Target, aspartate kinase from Bdelloidea: MAKSATLTLDLLKENFVICRLSPSSSLPSWAFTGPFYSITKTNDELSIITMDNNQLPKDIQCERNWKCFKLLGPFPFDITGVLTSVLNPLAKADVGILAISTFDTDYVMVKDNNLQVAIDVLKQHGHTINV

Starting nanobody, numbered sequentially along its chain: QVQLVESGGGLVQAGDSLTLSCAASGRTSSIYAMGWFRQHPGKEREFVASILRKVDIAYYADSVKGRFTISRDDVKNMVYLQMNSLKPEDTAVYYCAAVLPGGDILDVPYYAYWGQGTQVTVSS

Co-folded model of the target and the binder:
């Protein structure tokens, strides 16, 4: 693929959170919720992205109100420009993102109050958004 | 840090057109979007239109779609509201406003900078 891919993205209907726990924390049961979750541990933190739910402790550090686009894959590893074709239009429009890559594809998250702008920017770039 | 000055308000008859202008000065490179809001007598400010600073995408309240057009001139740091087919219901003080990244471009509380307003009066 050359310079700019055009893709189909699914908007997941759920609301997501990203939470920071101590790197020594046990994996909480509320993290394994919904159609998508991502758990990353480093020496500095235990980072959890998961569906917002009523089991989250009230006193943990979280950023709420994230929406998630799933890039419809799978993509061969030797293809280029897939993730950047989504991230670059959003960056040009000053839309903040989180991005998570998996074996098959990528997930790109935006805050809910930027969702309509994100959809319109991605459509203007030539992507198809399934809502 | 950002100053906004509206102009172009006035008294017109129903069916007339009017163009509002908003000049932005100061640290304008940080602006995410600019918009127009209006306040009817005794009411709260309501969204009219907004336009992103860096891409050509604009949003409109349902009550003005098809009649009003927002545009910008990046060289002059100007935003315009072309108001066609004006109705008495459009009578309000019109405010230019700017929002920083992360804010909701349709919603009053997210707009950090505001002009002083310009009166538009549409007689029947």
């Amino acid at each position: 693929m050359a310079k700019s891919a055009t893709l189909t993205l699914d908007l997941l209907k759920e609301n997501f959170v990203i939470c920071r726990l101590s790197p020594s924390s046990s994996l909480p049961s509320w993290a394994f919720t919904g159609p998508f979750y991502s758990i990353t541990k480093t020496n500095d933190e235990l980072s959890i992205i998961t569906m917002d739910n009523n089991q989250l402790p009230k006193d943990i550090q979280c950023e709420r109100n994230w929406k998630c686009f799933k890039l419809l894959g799978p993509f061969p590893f030797d293809i280029t420009g897939v993730l950047t074709s989504v991230l670059n239009p959003l960056a040009k429009a000053d839309v903040g993102i989180l991005a998570i890559s998996t074996f098959d594809t990528d997930y790109v998250m935006v805050k809910d109050n930027n969702l309509q702008v994100a959809i319109d920017v991605l459509k203007q770039h030539g992507h198809t958004i399934n809502v | 840090q950002v100053q906004l000055v509206e102009s172009g308000g006035g008294l017109v008859q129903a069916g007339d057109s009017l163009t509002l202008s908003c000049a932005a000065s100061g640290r304008t490179s940080s602006i995410y979007a600019m918009g127009w809001f209006r306040q009817h007598p005794g009411k709260e400010r309501e969204f009219v239109a907004s336009i992103l600073r860096k891409v050509d995408i604009a949003y409109y309240a349902d009550s003005v779609k098809g009649r009003f057009t927002i545009s910008r001139d990046d060289v002059k740091n100007m935003v315009y509201l072309q108001m066609n087919s004006l109705k008495p219901e459009d009578t309000a003080v019109y405010y230019c406003a700017a929002v920083l990244p992360g804010g909701d471009i349709l919603d009053v509380p997210y707009y950090a900078y505001w002009g002083q307003g310009t009166q538009v009066t549409v007689s029947s």

All structures and outcomes here are computed predictions, and none has been confirmed by experiment.

## Design 1

The nanobody receives Y32V, L52I, K54E and V55P. Its Y32 packs against target D94 and hydrogen-bonds to N114, L52 touches target V117, K54 forms a salt bridge with D94, and V55 rests on target K92 and A93. Do these mutations weaken or strengthen predicted binding?

They weaken it greatly, and the starting nanobody remains the parent sequence. No reliable pose emerges. E54 may repel the negatively charged D94, though its effect cannot be separated from the others.

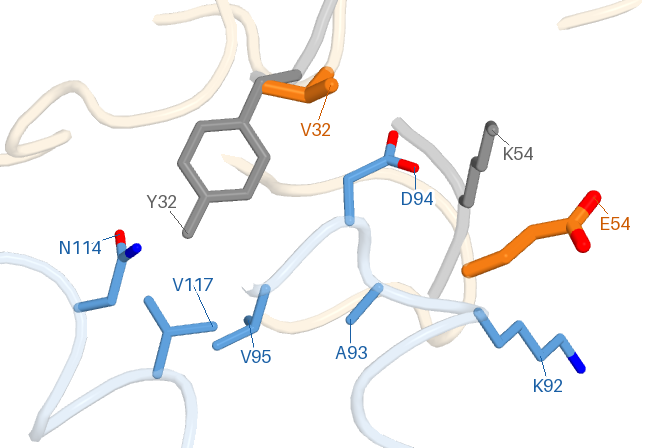
Y32V and K54E are overlaid on the parent pose, with old side chains gray, new ones orange, and target K92, A93, D94, V95, N114 and V117 blue. Here and below, any dashes link polar atoms that lie close in one sampled model; some don't hold up in repeat predictions, and the text doesn't count them.

## Design 2

The mutations are Y32R, I105L, D107G and V108E. Y32 contacts target D94 and N114, I105 touches target V117, and D107 and V108 make no lasting contact. Does this set raise predicted binding?

It lowers it, and is dropped. R32 keeps tyrosine's partners and hydrogen-bonds to the target's A93 backbone, while L105 still meets V117. However, binder L52 and K54 lose their packing, and G102 loses its backbone hydrogen bond to target N113. These losses may outweigh the new bond.

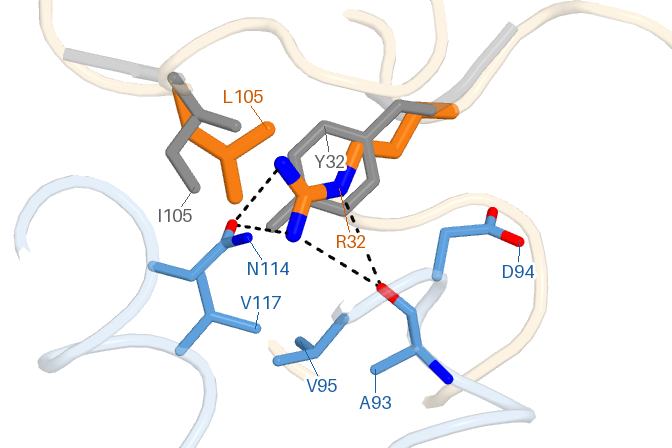
Y32R and I105L appear beside target A93, D94, N114 and V117.

## Design 3

This design combines Y32G, Y59K and G103E. Y32 contacts target D94 and N114, Y59 lies against target V117 and D120 and hydrogen-bonds to the latter, and G103 grazes target N113 and N114. Can it out-bind the parent sequence in the prediction?

No, it falls far short and is discarded. Its placement is uncertain, but removing both aromatic rings plausibly strips away important packing.

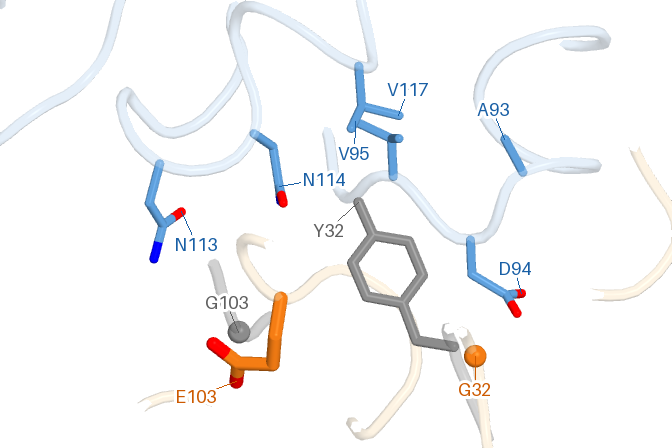
Y32G and G103E are overlaid on the parent pose near target D94, N113 and N114.

## Design 4

Here Y32V and Y59G join P101Q and I105L. Y32 and P101 rest on target D94, and Y59 and I105 on target V117, with the tyrosines also hydrogen-bonding to target N114 and D120. What do these mutations do to predicted affinity?

They lower it sharply, so the parent sequence stays. There is no dependable structure to inspect, although valine and glycine probably cannot fill the space the tyrosines leave.

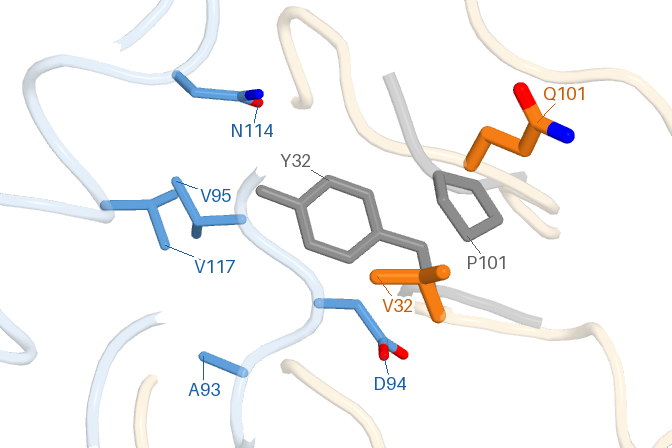
Y32V and P101Q are placed on the parent pose near target D94, N114 and V117.

## Design 5

I105V shortens a CDR3 side chain that packs against target V117. Is the variant predicted to retain, exceed or fall short of the parent sequence's binding?

It exceeds it and becomes the parent sequence. V105 only brushes V117, and binder G102 loses its hydrogen bond to target N113, so the contacts do not explain the gain.

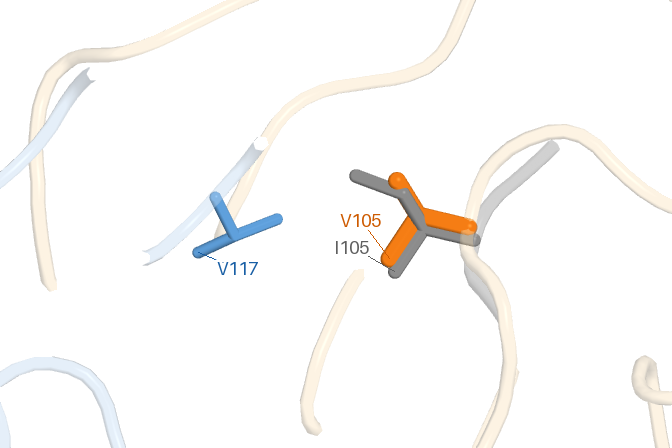
I105V appears beside target V117.

## Design 6

Y110H changes a CDR3 residue lying against target N113. Does it weaken or strengthen predicted binding?

Neither; binding is about steady, and the mutation is not kept. H110 still packs against N113, suggesting that either ring serves. Binder G102 regains its bond to N113, while P101 loses its packing on target D94.

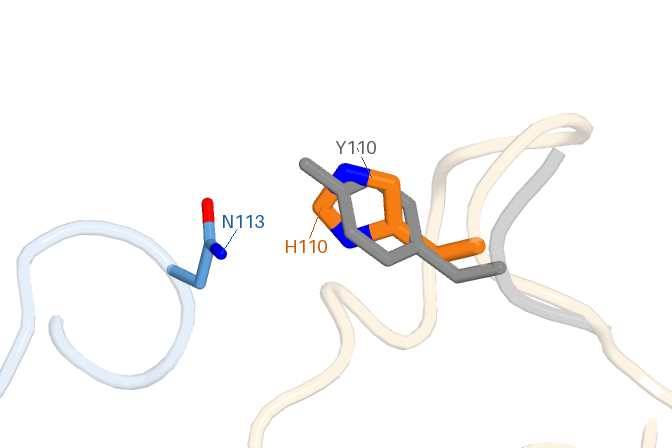
Y110H appears beside target N113.

## Design 7

The mutations are S30I, D104N, D107K and Y110H. D104 skims target N113 and Y110 packs against it, while S30 and D107 have no stable target partner. Does this combination raise predicted binding?

It does, and all four mutations enter the parent sequence. N104 now packs against N113, which H110 only grazes. Binder G102 recovers its bond to N113 and Y59 reaches target Q116, though P101 loosens from target D94. A neutral amide may suit N113 better than aspartate does. Y110H alone changes little, but none of the other mutations is isolated.

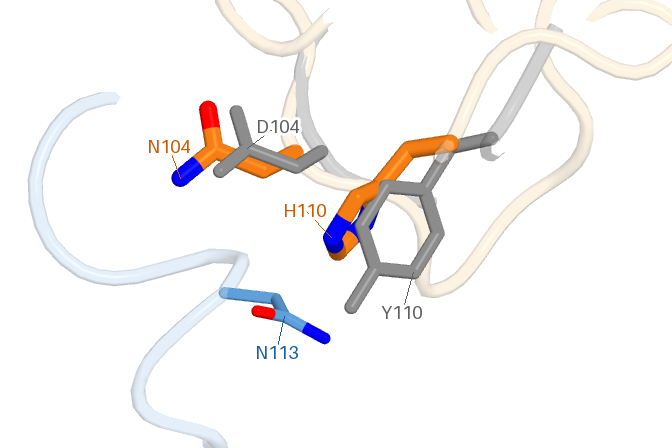
D104N and Y110H are shown with target N113.

## Design 8

This design carries Y32L, L52E and G102L. Y32 contacts target D94 and N114, L52 touches target V117, and G102's backbone bonds to target N113. Is it expected to out-bind the parent sequence?

No, it falls well short and is set aside. Without a trustworthy pose, the causes are guesses: a charge beside hydrophobic V117, a lost aromatic ring, or crowding where glycine sat.

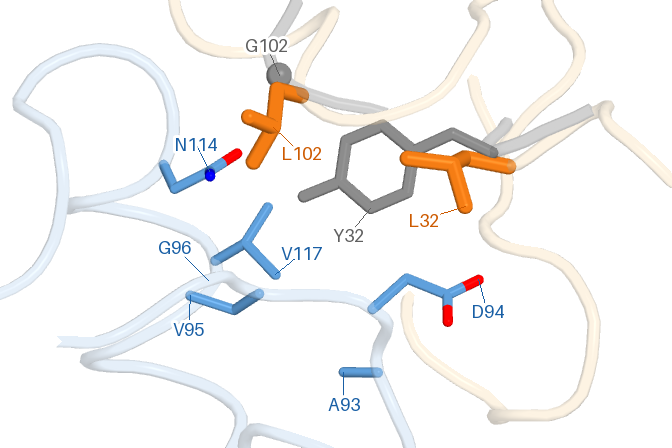
G102L and Y32L are overlaid on the parent pose near target D94, V95, G96 and N114.

## Design 9

D56F, Y59S and P101M come together. D56 makes a backbone hydrogen bond with target Q124, Y59 covers target Q116, V117 and D120, and P101 lightly touches target D94. What happens to modelled affinity?

It drops steeply, and the parent sequence stands. The binder has no clear placement. Serine is probably too short to reproduce tyrosine's packing and its bond to D120, but the other mutations may contribute.

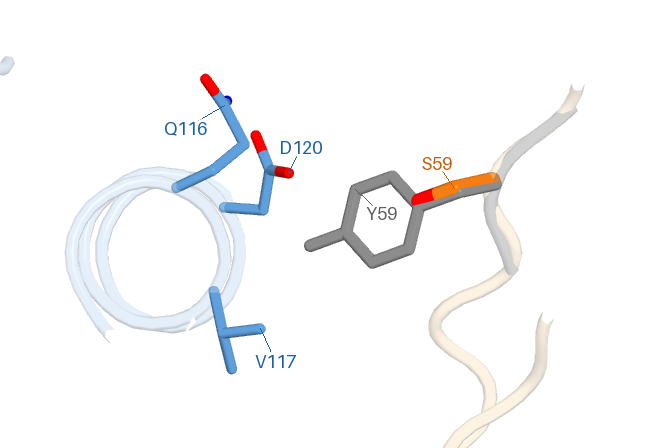
Y59S is placed on the parent pose beside target Q116, V117 and D120.

## Design 10

The mutations are Y32D, K54R, I57L and N104R. Y32 contacts target D94 and N114, K54 pairs with D94, I57 sits against target D120, V121 and Q124, and N104 meets target N113. Does predicted binding match, exceed or fall short of the parent sequence's?

It falls far short, and nothing is kept. The pose is unresolved. D32 could repel D94, and the long R104 might crowd the loop around N113.

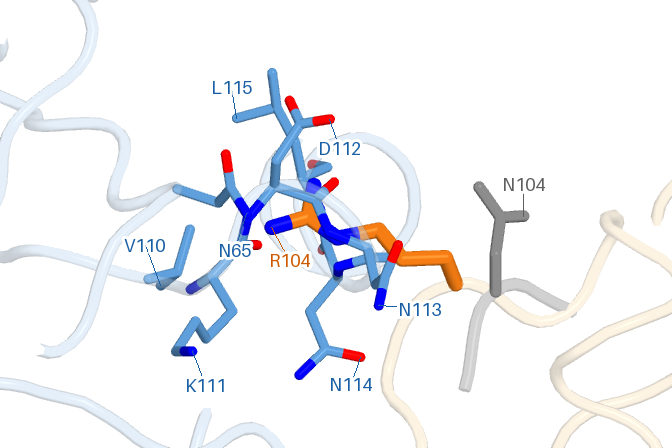
N104R is overlaid on the parent pose near target D112, N113 and N114.

## Design 11

Y32F comes with L106M and P109E. Y32 packs against target D94 and hydrogen-bonds to N114, whereas L106 and P109 make no persistent contact. Do these mutations weaken or strengthen computed binding?

They strengthen it, giving a new parent sequence. F32 gives up the hydrogen bond but packs against target D94, V95, N114 and V117. M106 brushes target Q116, which binder Y59 no longer packs against. Losing the hydroxyl may let the ring settle against the valines, though the gain belongs to the three mutations together.

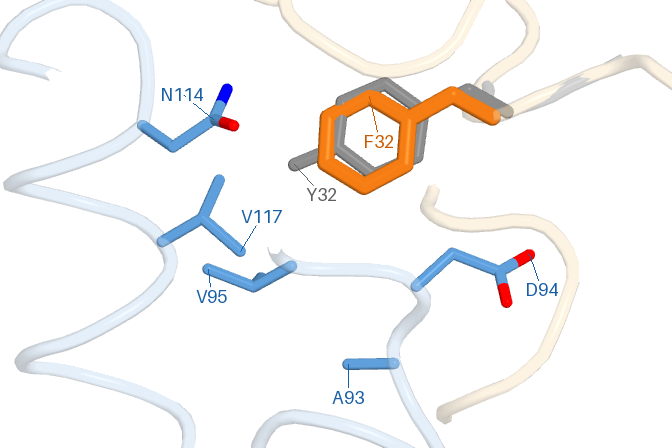
Y32F is shown among target A93, D94, V95, N114 and V117.

## Design 12

This design introduces F32N, I57H, G102F and N104L. F32 spans target D94, V95, N114 and V117, I57 meets target D120, V121 and Q124, and G102 and N104 engage target N113. Does the set raise predicted binding?

It lowers it greatly and is rejected. No convincing pose appears. Polar replacements at 32 and 57 may spoil hydrophobic packing, and phenylalanine may not fit in glycine's place.

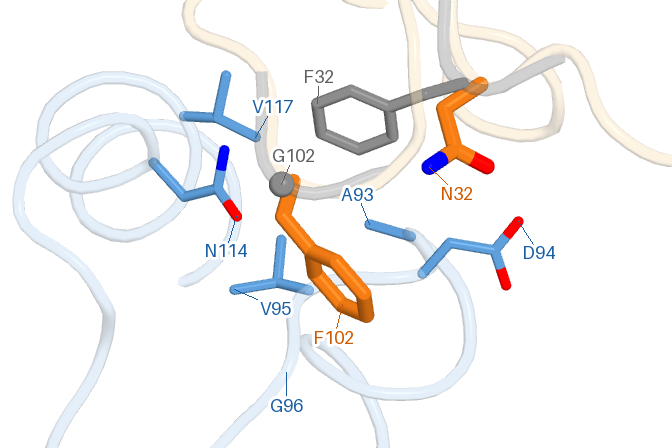
F32N and G102F are placed on the parent pose near target D94, V95, N114 and V117.

## Design 13

The mutations are K54H, V55D, N104E and H110N. K54 forms the salt bridge to target D94, V55 rests on target K92 and A93, N104 packs against target N113, and H110 skims it. Can this variant out-bind the parent sequence in the prediction?

No, it does far worse and is not carried forward. Its contacts cannot be read reliably, but mostly neutral histidine would likely forfeit the salt bridge, and aspartate is a poor substitute for nonpolar valine.

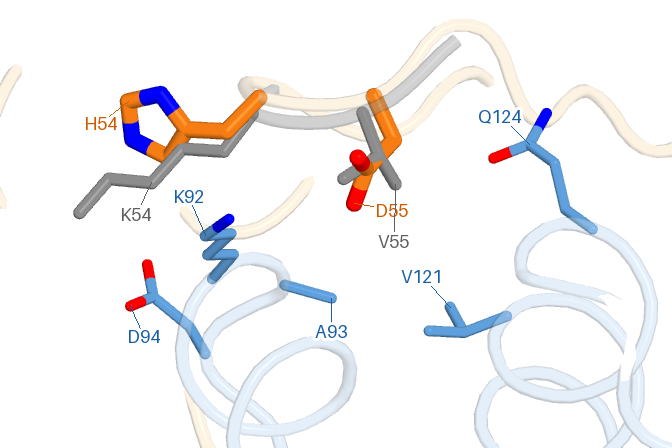
V55D and K54H are overlaid on the parent pose near target K92, A93 and D94.

## Design 14

P101Y replaces a CDR3 proline that only grazes target D94. What does it do to predicted affinity?

It lowers it greatly, so proline stays. Y101 finds no lasting partner. Binder F32 loses its packing on target N114, and target N113 loses G102's hydrogen bond and N104's packing. N113 instead gains a backbone-to-backbone bond with N104 and packing from binder H110. Proline probably helps shape the loop that positions its neighbours, or tyrosine may simply be too bulky.

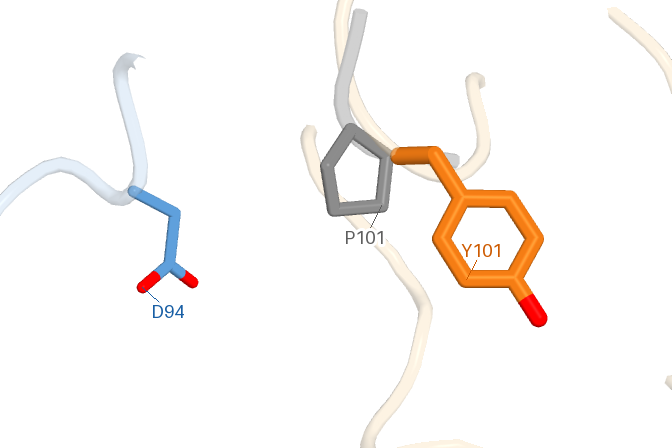
P101Y is shown with target D94.

## Design 15

T28I alters a CDR1 residue with no regular target contact. Does the variant retain, exceed or fall short of the parent sequence's predicted binding?

It roughly retains it, and the parent sequence is unchanged. I28 also stays off the target, which likely explains why little changes.

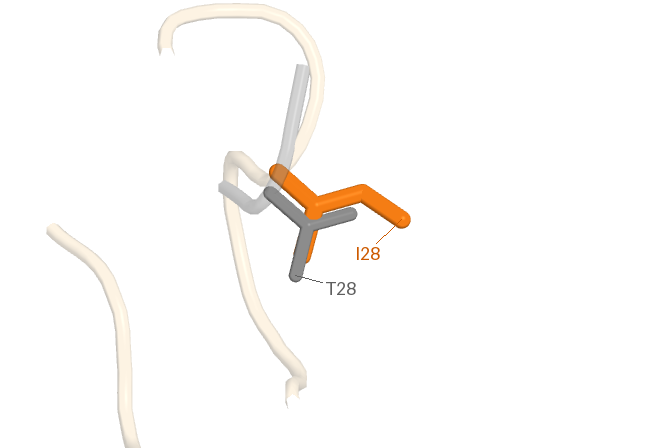
T28I is shown with no target residue close enough to draw.

## What the predictions favor

The best design is design 11, predicted to bind far better than the start and with a confident interface. It carries S30I, Y32F, D104N, I105V, L106M, D107K, P109E and Y110H.

Its sequence: QVQLVESGGGLVQAGDSLTLSCAASGRTSIIFAMGWFRQHPGKEREFVASILRKVDIAYYADSVKGRFTISRDDVKNMVYLQMNSLKPEDTAVYYCAAVLPGGNVMKVEHYAYWGQGTQVTVSS

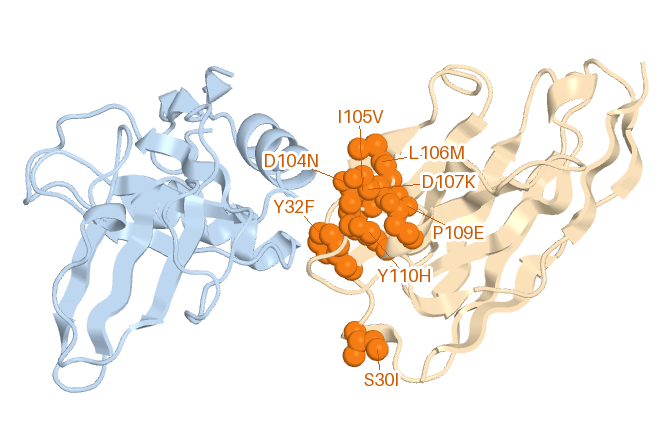
The final complex shows the target in pale blue, the binder in pale orange, and side chains that differ from the start as orange spheres.

The predictions favor an aromatic ring at binder position 32, with phenylalanine covering target D94, V95, N114 and V117. In CDR2, they favor keeping positive K54 opposite target D94 and nonpolar V55 against target K92 and A93. Binder L52, I57 and Y59 supply hydrophobic packing along the target helix from V117 to Q124, supported by hydrogen bonds from Y59 and the D56 backbone.

In CDR3, they favor proline at 101 and valine over isoleucine at 105, both supported by single mutations. The best design also has glycines at 102 and 103, whose backbones bond to target N113 and N114, and neutral N104 against N113.

The predictions disfavor tyrosine at 101. Less certainly, because the mutations come in groups, they also disfavor removing the rings at 32 or 59, placing acidic residues at 52, 54 or 55, and adding bulk at 102.